# Tuning a nanobody against a bacterial N-acetyltransferase

Target, a bacterial N-acetyltransferase: MSSDEITITNNPEKGRYETTVDGKLALLEYRDAGGQRYYTHTEVPPALEGRGIGSRLACAALDEAQAQQLSIVPLCPFVRSYIDRHPEYKPLVKF

Starting nanobody: QVQLQESGGGLVQPGGSLRLSCAASGTSFSTNIMGWYRQAPGKERELVASILDEEYPAYAESVEGRFTISRDNVKNTLYLQMNSLKPEDTAMYYCRDVEYDSWGQGTQVTVSS

Folding the sequences together gives this model.
């Protein structure tokens, strides 16, 4: 069973990273403004909690930001917490 | 499209407090990402605090725990409460509506013993 294989996609038209697992949408929203990417909201349905999906969303978003050398602003508490635990992303944060 | 006017700066001793205000006119900013930035002499402008809604403020590490950003969507006004001020906080402070990339003219904060 490949339920542990989660595909994260960037949907730029909706400004979010997303994945659907068991028919339920998990997402990490962002807005691009002023030359920076603002991470604004993370939502993982309660039924999907405890499976690392929020961390997978954050990892995908931040890896892409790092690869593109984006300047980022983590307004979302989940993303801020993730960066605290993964300080390799801190150089991207413009505070 | 949006005009921003900062106020509330001034001269204060270390450990003091100031409250900055940023009045917006024109288009409403109630759903916009707003921020306070500062620029000290000889330094680049830096983000100090940002807020999307009343629930999601974020702060630079250097001011966390001392500064509080807030907004009043009825008055269309952004605030920065600055407590426990240090000489290092001396700078011109700017309000920004990030969505429109609009800046105020700035208000000077000077923390001097």

Residues are numbered sequentially along each chain, without an antibody numbering scheme. All structures and binding outcomes here came from prediction, and none was measured.

The site included the target's strand residues Arg31, Ala33, Tyr38, Thr40 and Val73, along with Leu75 and Phe95 in loops and Pro77 in a helix. At the start, the binder's CDR1 met Arg31, Tyr38 and Leu75, while CDR2 lay against Arg31, Thr40, Leu75, Pro77 and Phe95. CDR3 reached Arg31, Ala33 and Tyr38, and the framework touched Tyr38, Val73 and Phe95.

Each variant was compared with the parent sequence, meaning the best design up to that point. Edits always refer to the binder.

## 1. L52W and Y56Q

This pair of CDR2 edits was predicted to weaken binding. Leu52 had packed against the target's Arg31 and Thr40, and Tyr56 against its Pro77, but the variant could not be placed reliably. Tryptophan may have been too bulky, or glutamine a poor substitute for a ring lying against proline. The parent sequence stayed.

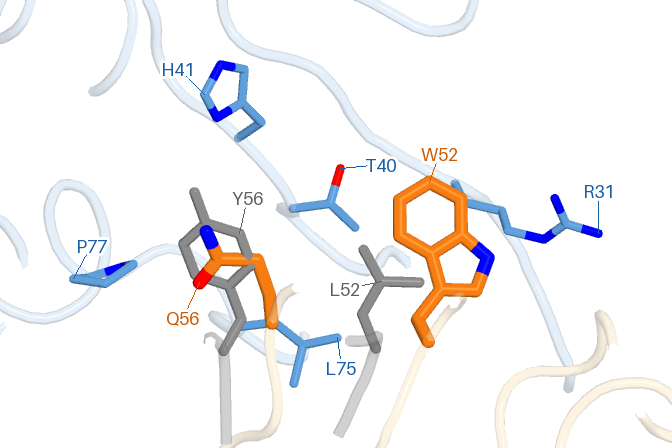
L52W and Y56Q near Arg31, Thr40 and Pro77, with old side chains gray, new ones orange and target residues blue. Here and below, any dashes link polar atoms that lie close in one sampled model; the text counts only contacts that most of the models share.

## 2. E55D and V98E

With these edits, the modelled interaction got stronger. In CDR3, Val98 had rested against the target's Ala33 and Tyr38. Glu98 kept the Tyr38 packing and added a hydrogen bond to it, plausibly because a carboxylate suits a tyrosine hydroxyl. Position 55 in CDR2 had no stable contact either way, and the binder's framework Leu47 traded the target's Val73 for Lys94. Both edits were carried forward.

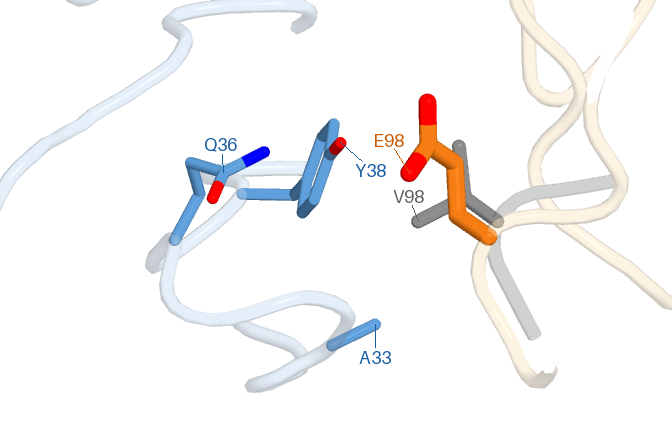
V98E beside the target's Ala33, Gln36 and Tyr38.

## 3. I33Q and Y59F

The calculation strongly disfavored this variant. Ile33 in CDR1 had packed against the target's Arg31 and Tyr38, whereas Tyr59 in CDR2 only grazed its Phe95. No dependable binding geometry emerged. Replacing a well-packed hydrocarbon with a polar amide seemed the likelier cause, and neither edit was kept.

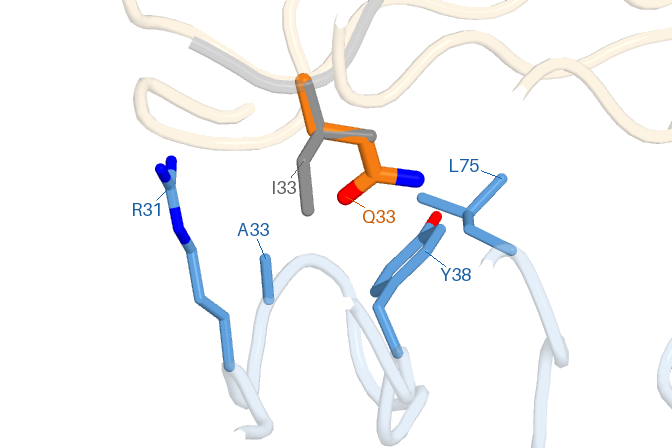
I33Q, overlaid on the earlier pose, near the target's Arg31, Tyr38 and Leu75.

## 4. N32E and E54D

These edits were expected to hurt considerably and were dropped. Asn32 in CDR1 had only brushed the target's Arg31, and Glu54 in CDR2 had no regular partner. An acid near arginine might look attractive, yet the modelled complex became uncertain. The old contacts did not explain the loss.

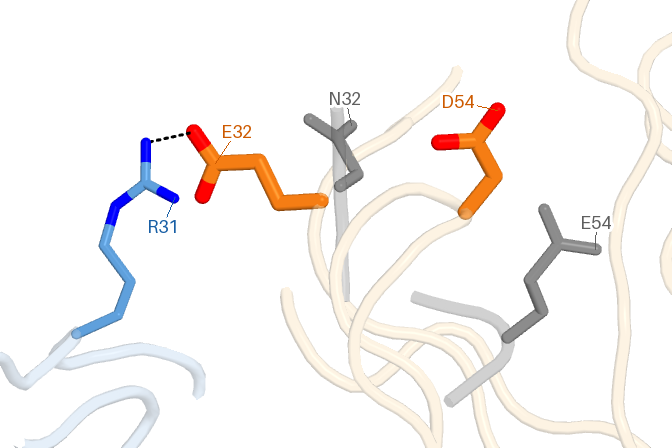
N32E and E54D, shown with the target's Arg31.

## 5. L52Y and Y56F

This variant was expected to be a much weaker binder and was set aside. Tyr52 preserved leucine's packing on the target's Arg31 and Thr40 and added a hydrogen bond to Arg31. Phe56 still lay against Pro77, although the binder's Leu47 lost the target's Lys94. These contacts hardly accounted for so large a drop, which showed that an extra hydrogen bond need not improve a prediction.

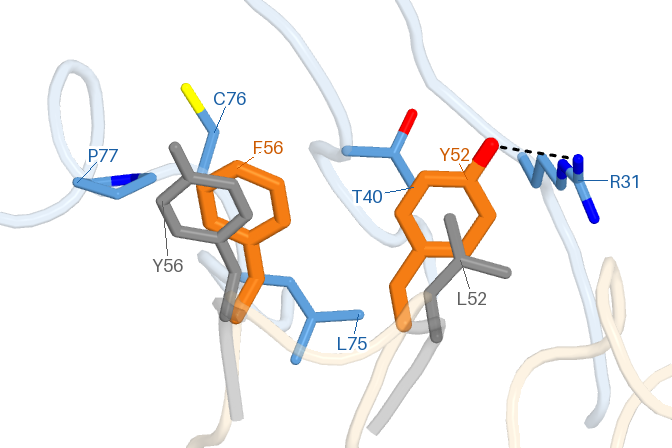
L52Y and Y56F near the target's Arg31, Thr40 and Pro77.

## 6. D55E and E99D

Predicted binding was essentially unchanged by these swaps between acids. Position 55 again made no lasting contact. In CDR3, Glu99 had been only marginally touching the target's Arg31 and Ala33, while Asp99 formed a salt bridge with Arg31. Such a pairing may gain little if water competes for both charges. The parent sequence was retained.

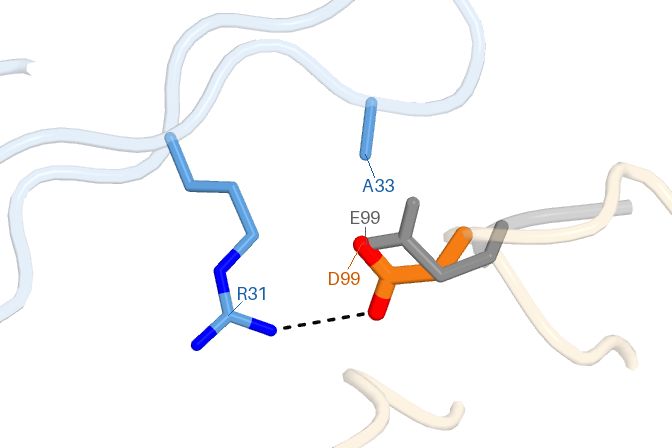
E99D beside the target's Arg31 and Ala33.

## 7. S50A and E98D

Together, these edits were predicted to weaken binding sharply. Ser50 in CDR2 had lightly touched the target's Tyr38, Val73, Leu75 and Phe95, and Glu98 had both packed against and hydrogen-bonded to Tyr38. The variant had no reliable pose and was discarded. Aspartate, one carbon shorter, may have failed to reach Tyr38, though losing the serine hydroxyl could also have mattered.

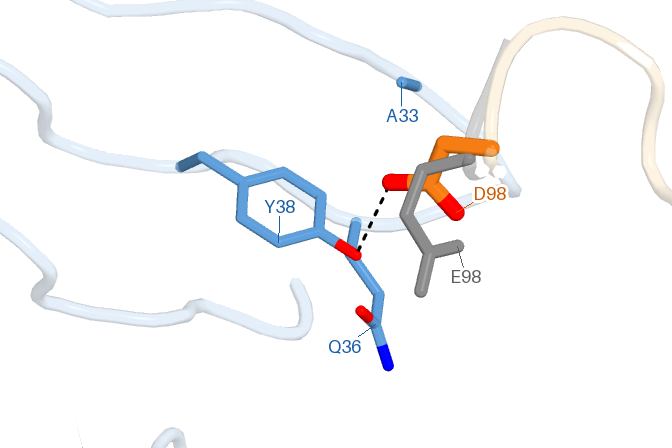
E98D near the target's Ala33, Gln36 and Tyr38.

## 8. I33Y and P57F

Introducing these aromatic residues was heavily disfavored by the calculation. Ile33 had fitted against the target's Arg31 and Tyr38, and the backbone of Pro57 in CDR2 had hydrogen-bonded to the target's helical Arg80. The model no longer placed the binder with confidence. A ring may have crowded position 33 or disturbed the loop at 57, and neither was adopted.

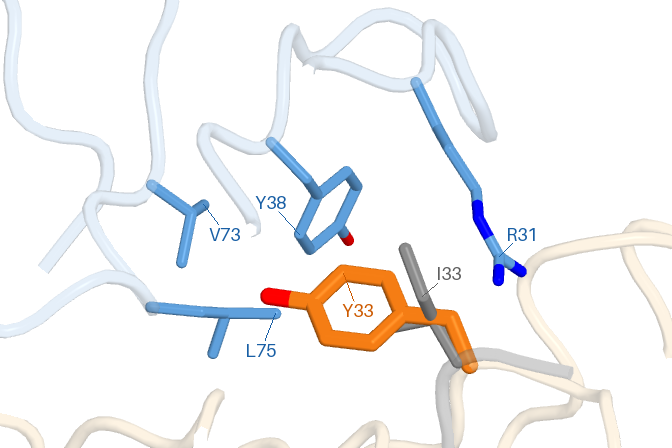
I33Y, overlaid on the earlier pose, among the target's Arg31, Tyr38, Val73 and Leu75.

## 9. L52F and Y56V

The modelled interaction got much weaker with this pair, which was rejected. Leu52 had met the target's Arg31 and Thr40, and Tyr56 its Pro77, but the variant's placement was uncertain. Both replacements were hydrophobic, so shape was a plausible problem: phenylalanine is broader than leucine, and valine has far less reach than tyrosine.

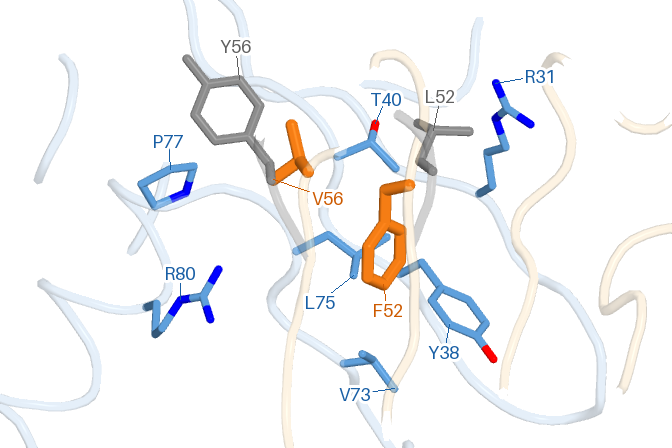
L52F and Y56V, overlaid on the earlier pose, near the target's Arg31, Thr40 and Pro77.

## 10. S50P and Y56R

These edits were expected to hurt binding and were not kept. Pro50 packed against the target's Tyr38 and Phe95, which serine had only skimmed. Arg56 hydrogen-bonded to the target's Thr40 backbone but gave up tyrosine's packing on Pro77. The binder's Leu47 and Leu52 also lost the target's Lys94 and Arg31, respectively. The new contacts apparently did not repay these losses.

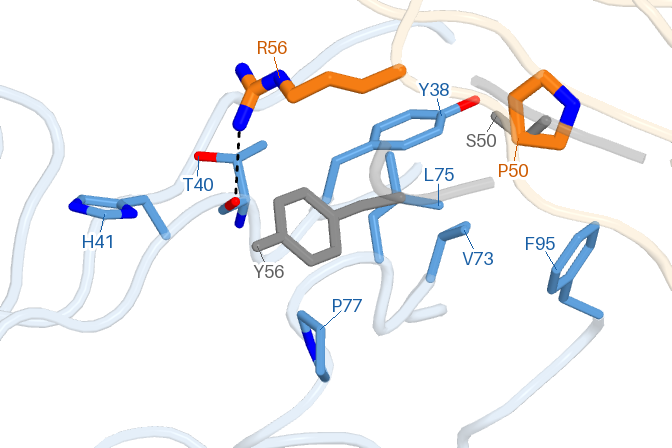
S50P and Y56R near the target's Tyr38, Thr40, Pro77 and Phe95.

## 11. S28D, T31S and P57T

This combination was predicted to strengthen binding greatly, and all three edits entered the parent sequence. In CDR1, position 28 remained without a steady partner, and Ser31 kept the backbone hydrogen bond to the target's Arg31. Thr57 likewise kept the backbone bond to the target's Arg80.

The contact changes lay elsewhere: the binder's Tyr56 gained packing on the target's Thr40 and Cys76, while Leu52 left Arg31. Removing proline's backbone constraint may have let the neighboring tyrosine settle more fully, although no edit was tested alone.

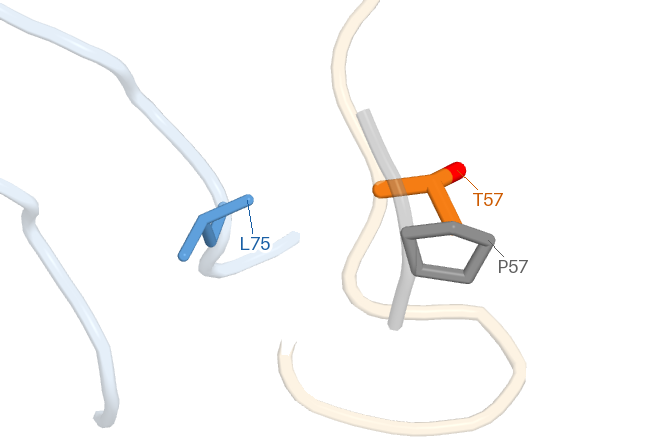
P57T, shown with the target's Leu75.

## 12. I33A and D55F

The resulting nanobody was expected to be a far weaker binder, so the parent sequence stood. Ile33 had packed against the target's Arg31, Tyr38 and Leu75, but alanine only grazed the target's Ala33. Phe55 lost the backbone hydrogen bond that Asp55 had by then formed with the target's Arg80.

The binder's Ser50 and Leu52 picked up the target's Tyr38, yet Leu52 lost Thr40, and Tyr56 lost Cys76 and Pro77. This suggested that the whole interface had shifted.

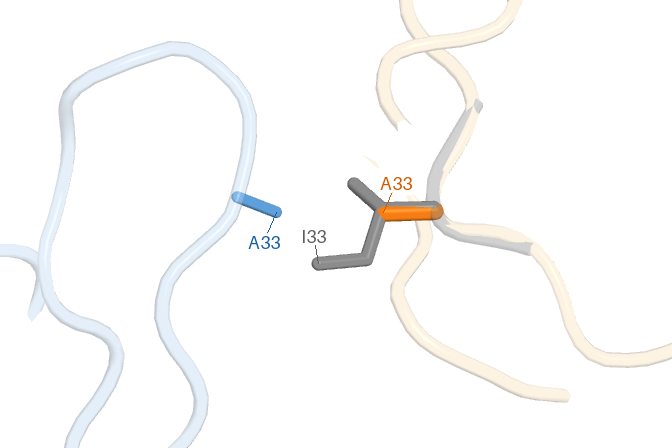
I33A near the target's Ala33, with the old binder overlaid on the new pose.

## 13. S50N and Y100R

The calculation favored this pair, and both edits were carried forward. Ser50 had been in only faint contact with the target's Tyr38, Val73 and Leu75, whereas Asn50 packed against Val73. The somewhat larger side chain may have filled a gap. Position 100 in CDR3 had no consistent contact before or after, but an indirect contribution remained possible.

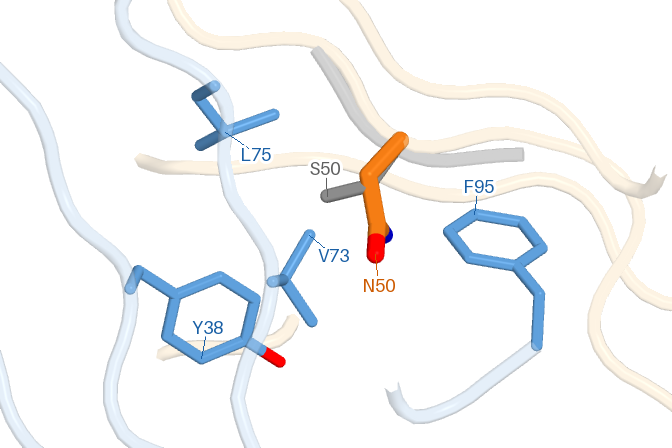
S50N among the target's Tyr38, Val73, Leu75 and Phe95.

## 14. I33F, Y56T and Y59V

These edits were predicted to weaken binding severely and were discarded. Ile33 had packed against the target's Arg31, Tyr38 and Leu75, Tyr56 had covered Thr40, Leu75, Cys76 and Pro77, and Tyr59 had merely brushed Phe95. No trustworthy pose was found. Enlarging one central side chain while shrinking another probably spoiled the fit.

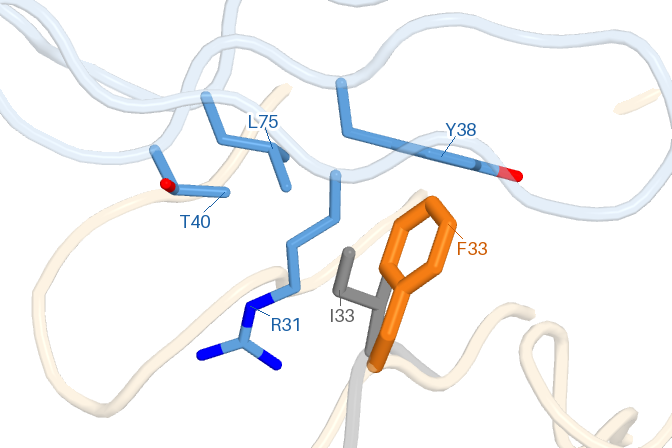
I33F, overlaid on the earlier pose, near the target's Arg31, Tyr38, Thr40 and Leu75.

## 15. N50S and T57P

Restoring these starting residues made the modelled interaction much weaker. Ser50 exchanged asparagine's packing on the target's Val73 for glancing contacts, while Pro57 preserved the backbone bond to Arg80. The binder's Leu52 regained the target's Arg31, and Tyr56 lost Cys76, partly reversing the changes in variant 11. This supported the idea that position 57 influenced how Tyr56 sat, without isolating it. Asn50 and Thr57 stayed.

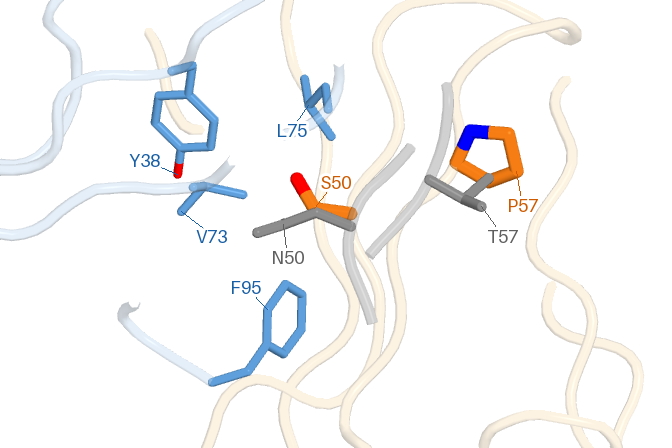
N50S and T57P, shown with the target's Tyr38, Val73, Leu75 and Phe95.

## 16. N50I, L52V and Y56T

This set of CDR2 edits was expected to hurt badly and was not adopted. Ile50 packed against the target's Tyr38, Leu75 and Phe95 instead of Val73. Val52 moved from Thr40 to Leu75, and Thr56 retained only Leu75 from tyrosine's broad footprint.

The binder's Ile33 lost the target's Leu75, Thr57 lost its bond to Arg80, and framework Ala60 lost Phe95. Clustering branched side chains around Leu75 apparently could not replace the wider interface.

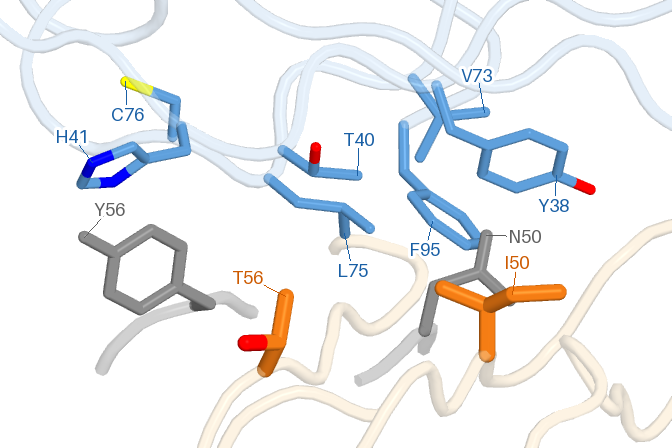
Y56T and N50I near the target's Tyr38, Thr40, Val73, Leu75, Cys76 and Phe95.

## The best design and what the target wants

Variant 13 was the best overall: QVQLQESGGGLVQPGGSLRLSCAASGTDFSSNIMGWYRQAPGKERELVANILDEDYTAYAESVEGRFTISRDNVKNTLYLQMNSLKPEDTAMYYCRDEERDSWGQGTQVTVSS

It carried S28D, T31S, S50N, E55D, P57T, V98E and Y100R. Its interface was modelled with confidence, and it was predicted to bind far more strongly than the starting nanobody.

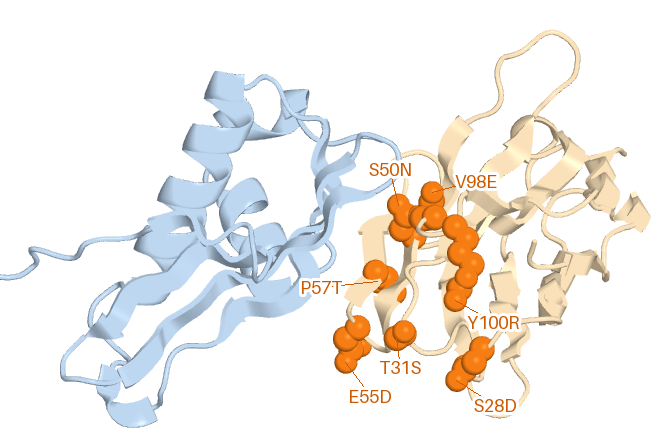
The final complex, with the target pale blue, the binder pale orange and side chains that differ from the start as orange spheres.

The predictions favored a closely fitted core. It used a medium-sized, branched Ile33 against the target's Arg31, Tyr38 and Leu75, Leu52 against Thr40, and the broad ring of Tyr56 across Thr40, Leu75, Cys76 and Pro77. The binder's modestly sized Asn50 met the target's Val73, while Leu47, Ala58 and Ala60 packed around its Phe95.

Around that core, the favored design paired polar groups with the target's arginines and tyrosine. The backbones of Asp55 and Thr57 bonded to Arg80, and that of Ser31 to Arg31. Glu98 supplied a long side chain against Tyr38, and Glu99 an acid for Arg31, where aspartate also appeared tolerable.

The calculations argued against aromatic, polar or very small replacements for Ile33, resizing Leu52, replacing Tyr56, shortening Glu98 and returning proline to position 57. Because edits always came in groups, these preferences were inferences. Overall, the predictions favored preserving the fit of Ile33 and Tyr56 over adding individual hydrogen bonds or hydrophobic bulk.